A methionine on the N-terminal strand of the target, a bacterial DUF2283 domain-containing protein, lay at the centre of the binding site. The starting design, an 86-residue minibinder, paired its third strand with this target strand and set leucines against the methionine. Its second helix covered an adjoining hydrophobic patch, while its first helix offered arginines to an acidic stretch of the target.

Target sequence: MKVVKMFYDQEGDILEVRFAAGKEGKRTGIGLNEDVTLFCDCDYSEIQGLTILAYSKLVALPPQSLSELEEAPCEVKEKVRKLLQGERLQPFLSLENDGLRLHDVRVTQLASA

Starting binder sequence: SLPTRRLRYANIRLARARRIPGLSLDDPDRAVEIDGARAWYDRREAVFIVRPPPGTTLAEALAIAARLLRRYGLDLRDFDLEIIEN

Here is the predicted structure of the unmutated complex.
Amino acid sequence: MKVVKMFYDQEGDILEVRFAAGKEGKRTGIGLNEDVTLFCDCDYSEIQGLTILAYSKLVALPPQSLSELEEAPCEVKEKVRKLLQGERLQPFLSLENDGLRLHDVRVTQLASA
Amino acid sequence: SLPTRRLRYANIRLARARRIPGLSLDDPDRAVEIDGARAWYDRREAVFIVRPPPGTTLAEALAIAARLLRRYGLDLRDFDLEIIEN
């Protein structure tokens, strides 16, 4: 059984991550901003994937705003905040906040020392 | 074009995998062991595969893979990577 697949397109500078899905059904995409997209089940309960554009650029920049997520309904924002705090995303994204509201997200360099 | 780029990546990744001494190609039964994990390269999918020990977190599995690769001047971005359960 497969747990995670990671694909890095060096010419496009795109990181794609796919996690094993426990829930069946259609997958939905959640834009955090123009460069970072999450994928999950339709109930926003299980992270299933992640796409990061301009990956090498983003790891060298300060935390990025959640400009697209800020426009989502409050229920969706709360559920996505829980996904961002989950263990599956920890190697790739770090939420920079006090835990009371959404703030910026740091794109993590893979396995940096 | 896309087909040319894909072929170029697969050949480059195979050449990188061959830089890792003892790394099995397509045979998980002859995988190299590092930090309790088993690793091999799958030529058909052009993917570097790691099977960590039971109870290993994703972050730990990525660190194990990175340590193996760094020993030979490589990193996680040099491959498509697959982490599987034991």

All structures and binding effects described here were computed, and confirming them would take experiments. Each mutant carried several swaps in the binder and was compared with the template, meaning the best design up to that point, initially the starting design.

## Mutant 1

Where p.Tyr9Arg/p.Leu76Tyr/p.Leu81Trp was made, predicted affinity fell steeply. In the template, binder Tyr9 hydrogen-bonded to target Asp9 and the Glu11 backbone, while binder Leu76 and Leu81 rested against target Leu110 and Met6, respectively. The mutant could not be placed reliably on the target. Its larger aromatic rings may have crowded the space that the leucines had filled.

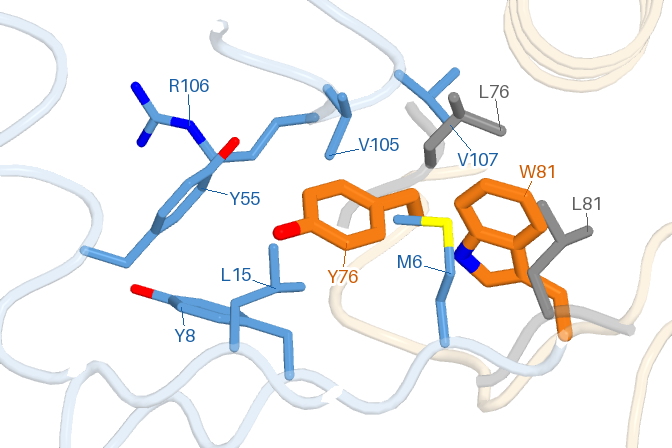
Swaps p.Leu76Tyr/p.Leu81Trp near target Met6, Tyr8 and Tyr55, with old side chains gray, new ones orange and target residues blue. These views use one predicted model apiece and draw its polar contacts as dashes; only those that persist from model to model count as bonds in the text.

## Mutant 2

Judged against the template, the p.Arg13Phe/p.Leu62Glu/p.Ala66Pro mutant had a far looser predicted hold, and its position on the target was uncertain. Binder Leu62 had nestled among target Met6, Pro91 and Phe92, where burying a carboxylate would probably be costly. Proline could also have distorted helix 2, and phenylalanine could not reproduce the hydrogen bond from binder Arg13 to the target Tyr8 backbone.

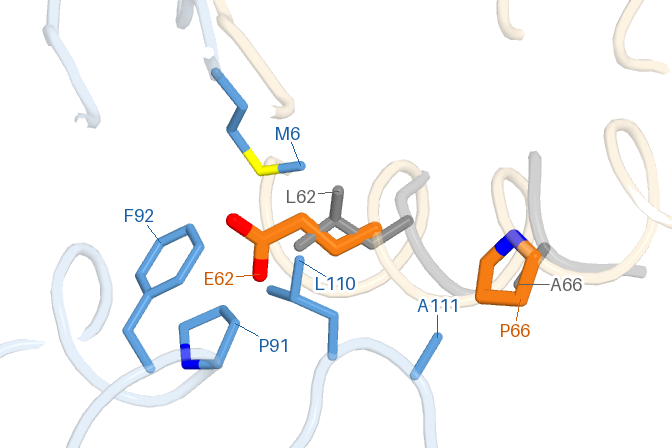
Swaps p.Leu62Glu/p.Ala66Pro, overlaid on the template's pose, near target Met6, Pro91 and Phe92.

## Mutant 3

Computationally, the binder carrying p.Arg77Glu/p.Ile84Leu/p.Glu85Asp bound much less favorably than the template. Binder loop residue Arg77 had lain against target Tyr8 and Tyr55, and binder positions 84 and 85 met the target's N-terminus. No dependable complex emerged, but glutamate may have suited the electron-rich tyrosine rings less well than arginine.

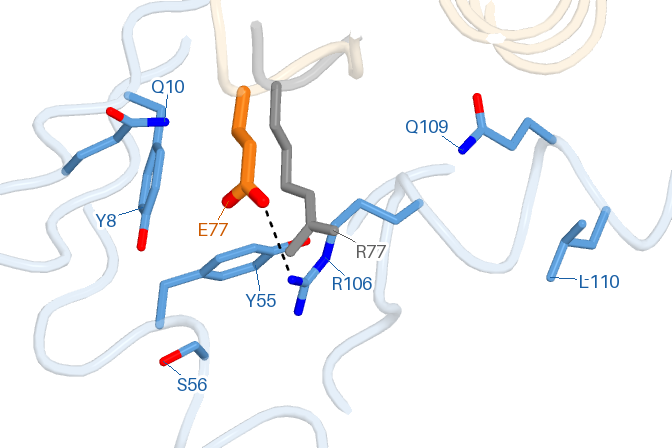
Swap p.Arg77Glu beside target Tyr8, Gln10 and Tyr55.

## Mutant 4

Introducing p.Leu76Phe/p.Leu81Gln/p.Glu82Ile lowered predicted binding. The binder shifted, and its Ile82 took over backbone pairing with target Met6 from position 81, whose new glutamine met target Phe7. Binder Phe76 also reached target Met6. The strand may have slid to keep a hydrophobic side chain on the methionine. New hydrogen bonds formed with target Tyr8 and Ser56, but binder Arg8 and Tyr9 lost polar links to target Asp9 and Glu11.

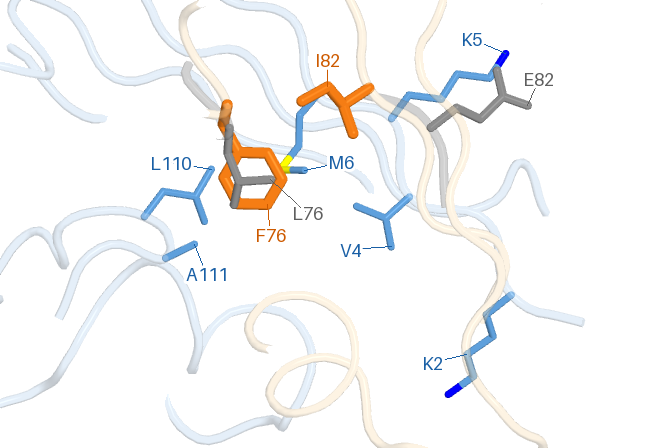
Swaps p.Leu76Phe/p.Glu82Ile near target Lys5, Met6 and Leu110.

## Mutant 5

With p.Arg13Trp/p.Leu58Glu/p.Leu76Ile/p.Glu85Pro in place, modelled affinity dropped sharply, and no binding mode could be assigned with confidence. Binder Leu58, in helix 2, had covered target Val4, Pro91 and Phe92, an unlikely home for a charge. Proline also lacks an amide hydrogen, which could have disturbed backbone pairing between binder position 85 and target Met1.

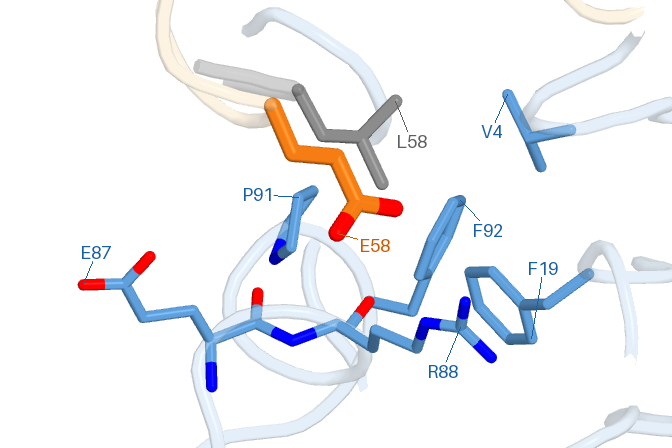
Swap p.Leu58Glu, overlaid on the template's pose, near target Val4, Pro91 and Phe92.

## Mutant 6

Relative to the template, the predicted hold of p.Arg16Tyr/p.Arg77Phe/p.Leu81Phe/p.Glu82Lys was neither firmer nor looser. Binder Phe77 kept the contacts with target Tyr8, Tyr55 and Gln10 and added Leu110, while binder Phe81 engaged target Met6 as leucine had. Binder Lys82 gave up a salt bridge to target Lys2 and sat near the like charge of target Lys5. Gains and losses may have cancelled, and the swaps were not retained.

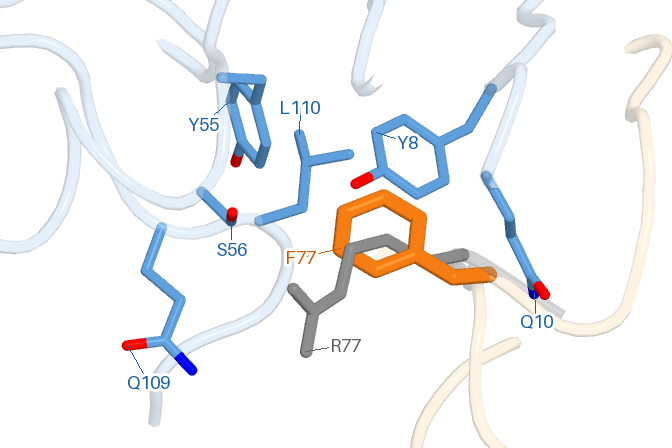
Swap p.Arg77Phe beside target Tyr8, Tyr55 and Leu110.

## Mutant 7

In the calculations, the binder carrying p.Arg16Glu/p.Ala59Ile/p.Arg77Phe compared very unfavorably with the template and had no well-defined placement. Binder Arg16 and Ala59 had only grazed target Gln10 and Pro91, respectively. Because mutant 6 had accommodated Phe77, the likelier causes were the charge reversal in helix 1 or the added bulk next to binder Leu58.

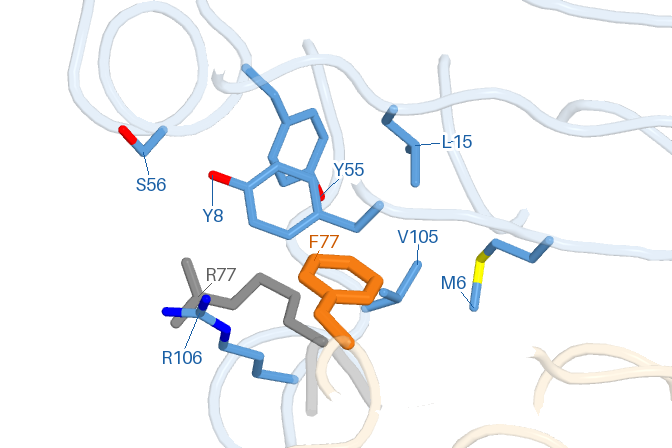
Swap p.Arg77Phe with target Met6, Tyr8 and Tyr55.

## Mutant 8

Introducing p.Arg16Ile/p.Leu76Arg/p.Glu82Lys greatly reduced expected binding and left the complex unresolved. Arginine brought a charge to the binder loop position that had made hydrophobic contact with target Leu110. Binder Lys82 again removed the acidic partner of target Lys2, this time without the phenylalanines that might have compensated in mutant 6.

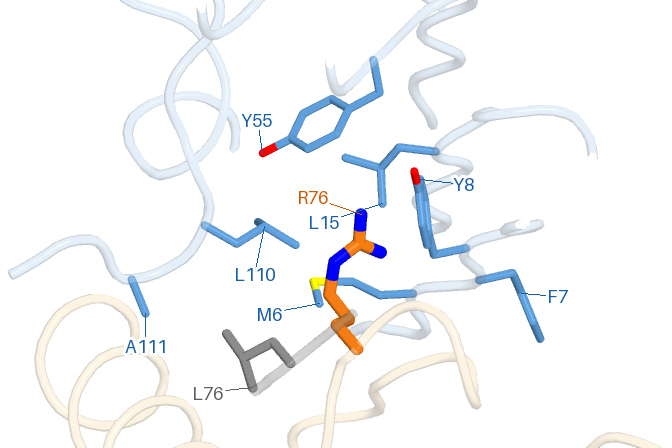
Swap p.Leu76Arg, overlaid on the template's pose, near target Met6, Tyr8 and Leu110.

## Mutant 9

Where p.Leu62Phe/p.Asp78Glu/p.Leu81Lys was made, computed affinity declined steeply. Both binder leucines on target Met6 were replaced, one by a larger ring and one by a charged chain, whereas binder Asp78 had only brushed target Gln10. Disrupted packing around the methionine was a plausible cause, although no trustworthy arrangement was available to show it.

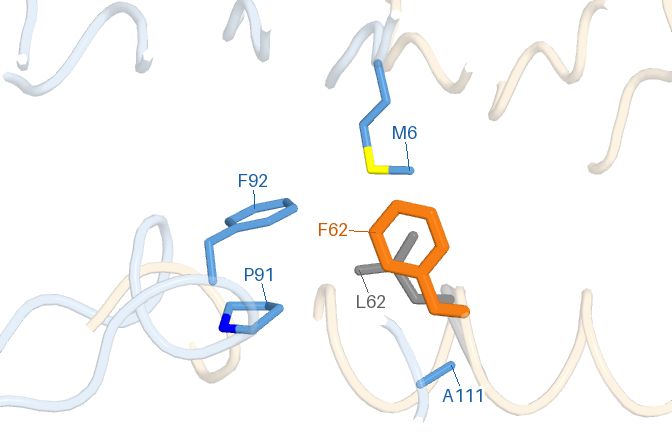
Swap p.Leu62Phe, overlaid on the template's pose, near target Met6, Pro91 and Phe92.

## Mutant 10

Judged against the template, p.Ala66Val/p.Phe79Ile/p.Glu85Leu gave a looser predicted hold. Binder Ala66 and Phe79 had made marginal contact with target Ala111 and Met6, respectively, and binder Glu85 had lain against target Val3. The mutant's placement was uncertain, and these contacts did not explain the loss.

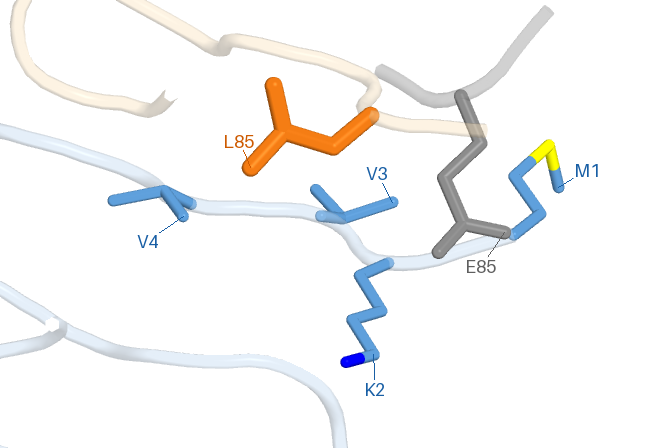
Swap p.Glu85Leu beside target Met1, Lys2 and Val3.

## Mutant 11

Computationally, the binder carrying p.Tyr9Lys/p.Val50Leu/p.Glu85Gln bound more favorably than the template. Binder Lys9 formed a salt bridge with target Asp9 in place of the tyrosine's hydrogen bonds. Binder Gln85 paired with the backbone of target Lys2, where glutamate had paired with Met1. Position 50, in binder strand 2, made no lasting target contact before or after.

The binder also shifted, gaining contacts with target Glu87, Val105 and Arg106 while losing those from its Arg8 to target Glu11 and from its Leu76 to target Leu110. Charge matching and altered strand pairing may both have helped, but no swap could be credited alone. All three passed into the new template.

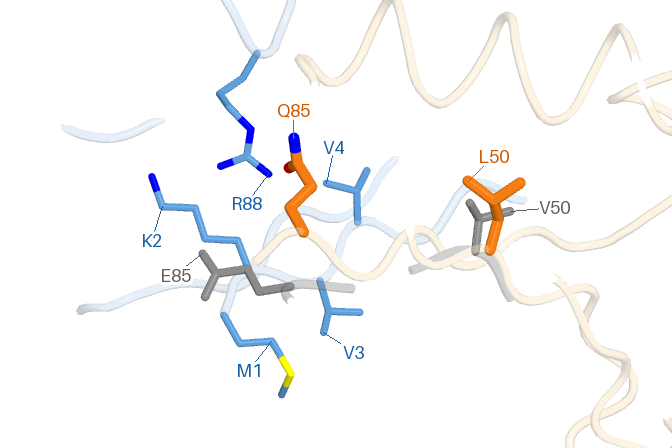
Swaps p.Val50Leu/p.Glu85Gln with target Met1, Lys2, Val3 and Arg88.

## Mutant 12

Introducing p.Arg5Tyr/p.Arg77His/p.Leu81Met/p.Gln85Val weakened predicted binding. Binder Tyr5 exchanged a salt bridge with target Glu11 for a hydrogen bond to target Asp9. Binder His77 stayed on target Tyr8 and Tyr55 but lost the arginine's salt bridge to target Asp104 and its contact with target Arg106. Binder Met81 and Val85 preserved the strand contacts, which suggested that the missing charge pairs contributed.

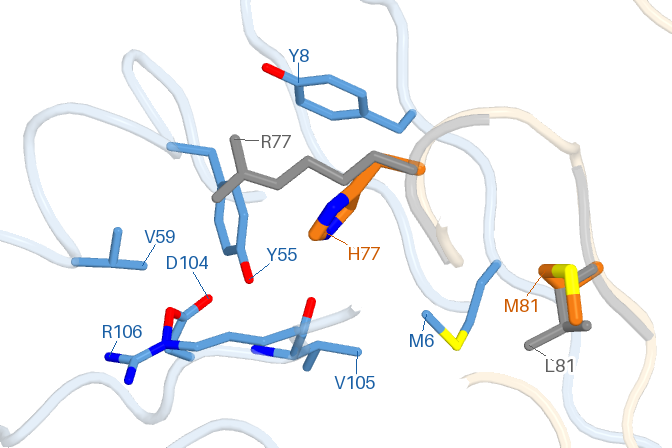
Swaps p.Arg77His/p.Leu81Met near target Met6, Tyr8, Tyr55 and Asp104.

## Mutant 13

With p.Leu58Gln/p.Glu82Asp/p.Gln85Asn in place, modelled affinity fell far below the template's, and the binder had no convincing docked position. Glutamine, though uncharged, was probably too polar for target Val4, Pro91 and Phe92. Shortening binder residues 82 and 85 may also have reduced their packing along target Lys2, Val3 and Lys5.

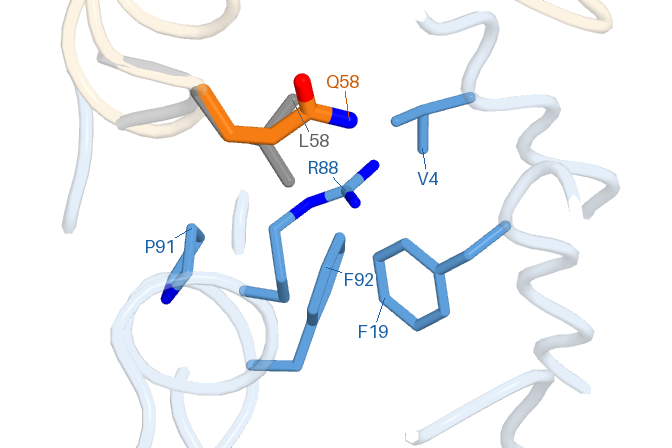
Swap p.Leu58Gln, overlaid on the template's pose, near target Val4, Pro91 and Phe92.

## Mutant 14

Compared with the template, p.Leu58Ile/p.Ala66Phe/p.Phe79Tyr/p.Glu82Ala had a much looser computed hold, with no reliable bound structure. Binder position 58 stayed hydrophobic but changed shape, and alanine removed most of the side chain that had met target Val3 and Lys5. A phenyl ring may also have been too large where binder Ala66 had skimmed target Gln109.

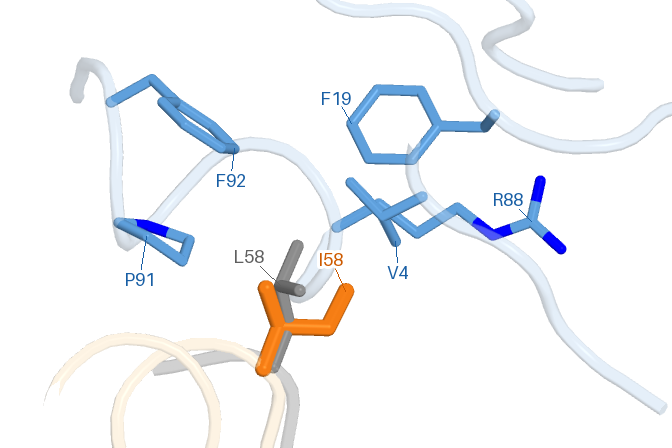
Swap p.Leu58Ile among target Val4, Phe19, Pro91 and Phe92.

## Mutant 15

In the calculations, the binder carrying p.Arg13Ala/p.Glu33Pro/p.Phe48Leu/p.Arg70Ala compared favorably with the template. Binder position 13 lost a faint contact with target Tyr8, and Ala70, in binder helix 2, came just within reach of target Ala113. Binder positions 33 and 48 had no persistent target contact in either design. The contacts did not account for the gain, which might have arisen within the binder's own fold. All four swaps were carried forward.

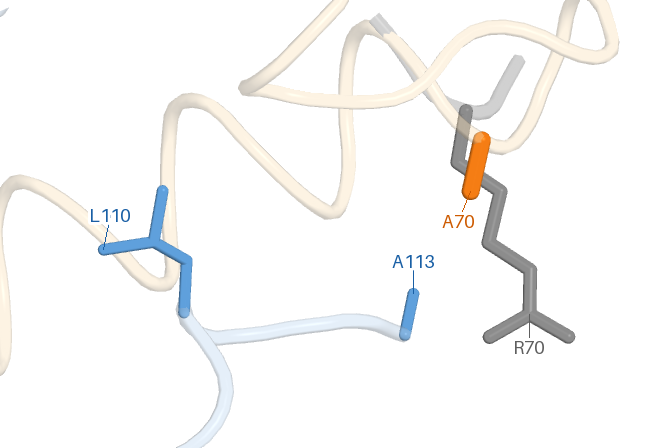
Swap p.Arg70Ala near target Leu110 and Ala113.

## Mutant 16

Introducing p.Arg51Lys/p.Leu58Ile/p.Ala66Ser/p.Ile84Leu sharply lowered predicted binding. Binder Ile58 kept target Val4 and Pro91 and reached Phe19 and Arg88, but lost Phe92. Binder Ser66 gave up the alanine's close fit against target Ala111 and Ser112. In the strands, binder Lys51 lost a glancing contact with target Met1, and binder Leu84 added target Val3. The losses suggested that helix 2 was sensitive even to modest changes in shape or polarity.

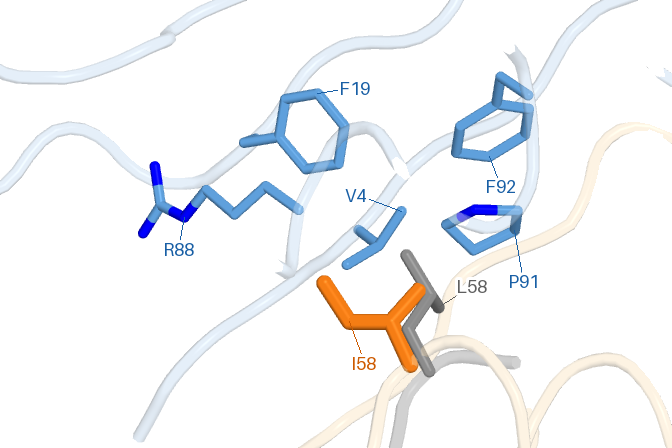
Swap p.Leu58Ile with target Val4, Phe19, Arg88, Pro91 and Phe92.

## Mutant 17

Where p.Arg67Lys/p.Leu76Tyr/p.Arg77Ala/p.Asp80Asn was made, expected affinity dropped steeply. Binder Lys67 no longer engaged target Ala113, and binder Tyr76 lost the leucine's packing against target Leu110 and Ala111. Binder Ala77 still met target Tyr8 and Gln10 but fell short of Tyr55, while binder Asn80 stayed on target Phe7. Reduced coverage of the target's C-terminal tail and tyrosine pair probably contributed.

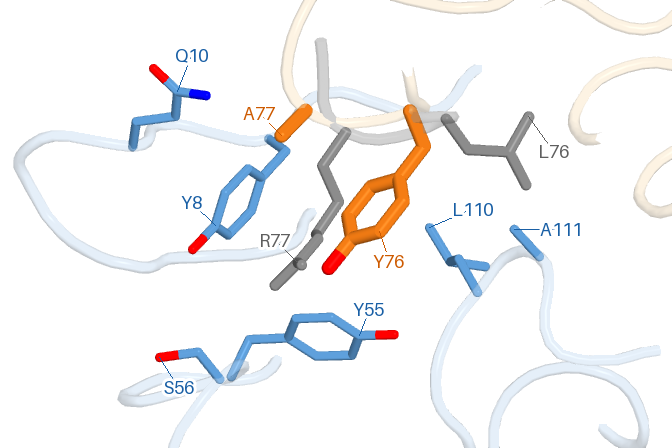
Swaps p.Leu76Tyr/p.Arg77Ala near target Tyr8, Tyr55, Leu110 and Ala111.

## Mutant 18

Judged against the template, the predicted hold of p.Arg67Glu/p.Asp80Glu/p.Gln85Glu was far looser. Binder Glu67 lost contact with target Ala113, and binder Glu85 paired with target Met1 instead of Lys2, as in the starting design. Salt bridges appeared from binder Glu80 to target Lys5 and from binder Lys9 to target Asp9. The lost tail contact and altered strand pairing may have outweighed them.

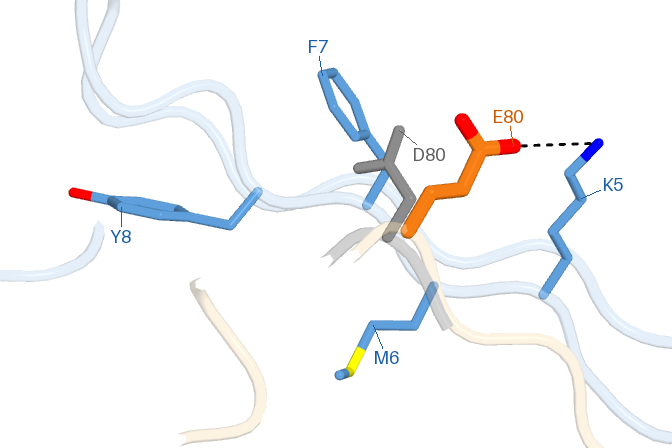
Swap p.Asp80Glu beside target Lys5 and Phe7.

## The best design

Mutant 15 was the best design overall, with predicted binding far better than that of the starting design. It combined p.Tyr9Lys/p.Val50Leu/p.Glu85Gln from mutant 11 with p.Arg13Ala/p.Glu33Pro/p.Phe48Leu/p.Arg70Ala, and its interface was modelled with confidence.

Final binder sequence: SLPTRRLRKANIALARARRIPGLSLDDPDRAVPIDGARAWYDRREAVLILRPPPGTTLAEALAIAARLLARYGLDLRDFDLEIIQN

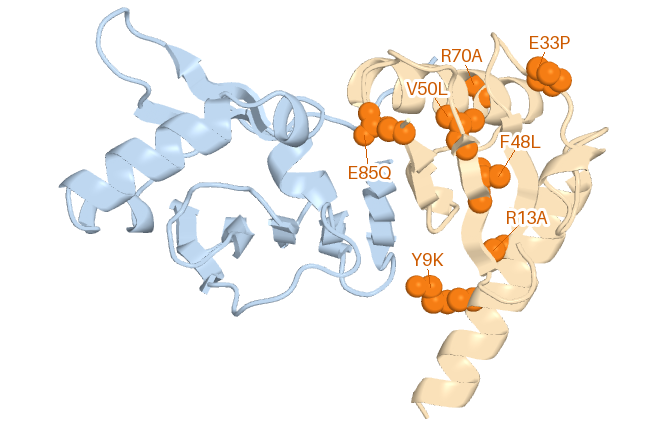
The whole final complex, with the target pale blue, the binder pale orange and side chains that differ from the start as orange spheres.

## What the predictions favored

The predictions favored a binder strand whose backbone paired with target Met6, Val4 and Lys2 through positions 81, 83 and 85, occupied by leucine, isoleucine and glutamine. Alongside it, binder Leu58 and Leu62 covered the hydrophobic patch of target Val4, Met6, Pro91 and Phe92. The binder's small Ala66, long Arg67 and aliphatic Leu76 held the target's tail from Leu110 to Ala113. Binder Arg77 spanned target Tyr8 and Tyr55, and binder Arg5 supplied a positive charge for target Glu11. Phenylalanine was tolerated at binder positions 77 and 81 in one combination.

Because swaps always came in groups, preferences at single positions remained inferences. Every mutant that replaced binder Leu58, Leu62, Ala66 or Leu76 had weaker predicted binding, even when the new residue was hydrophobic. The predictions also disfavored designs with a polar or very bulky residue at binder position 81, or an acidic or very short one at 77, and extra salt bridges did not guarantee a gain. Overall, they favored keeping the hydrophobic centre and strand pairing intact, and seeking improvement at the rim of the interface and in the supporting fold.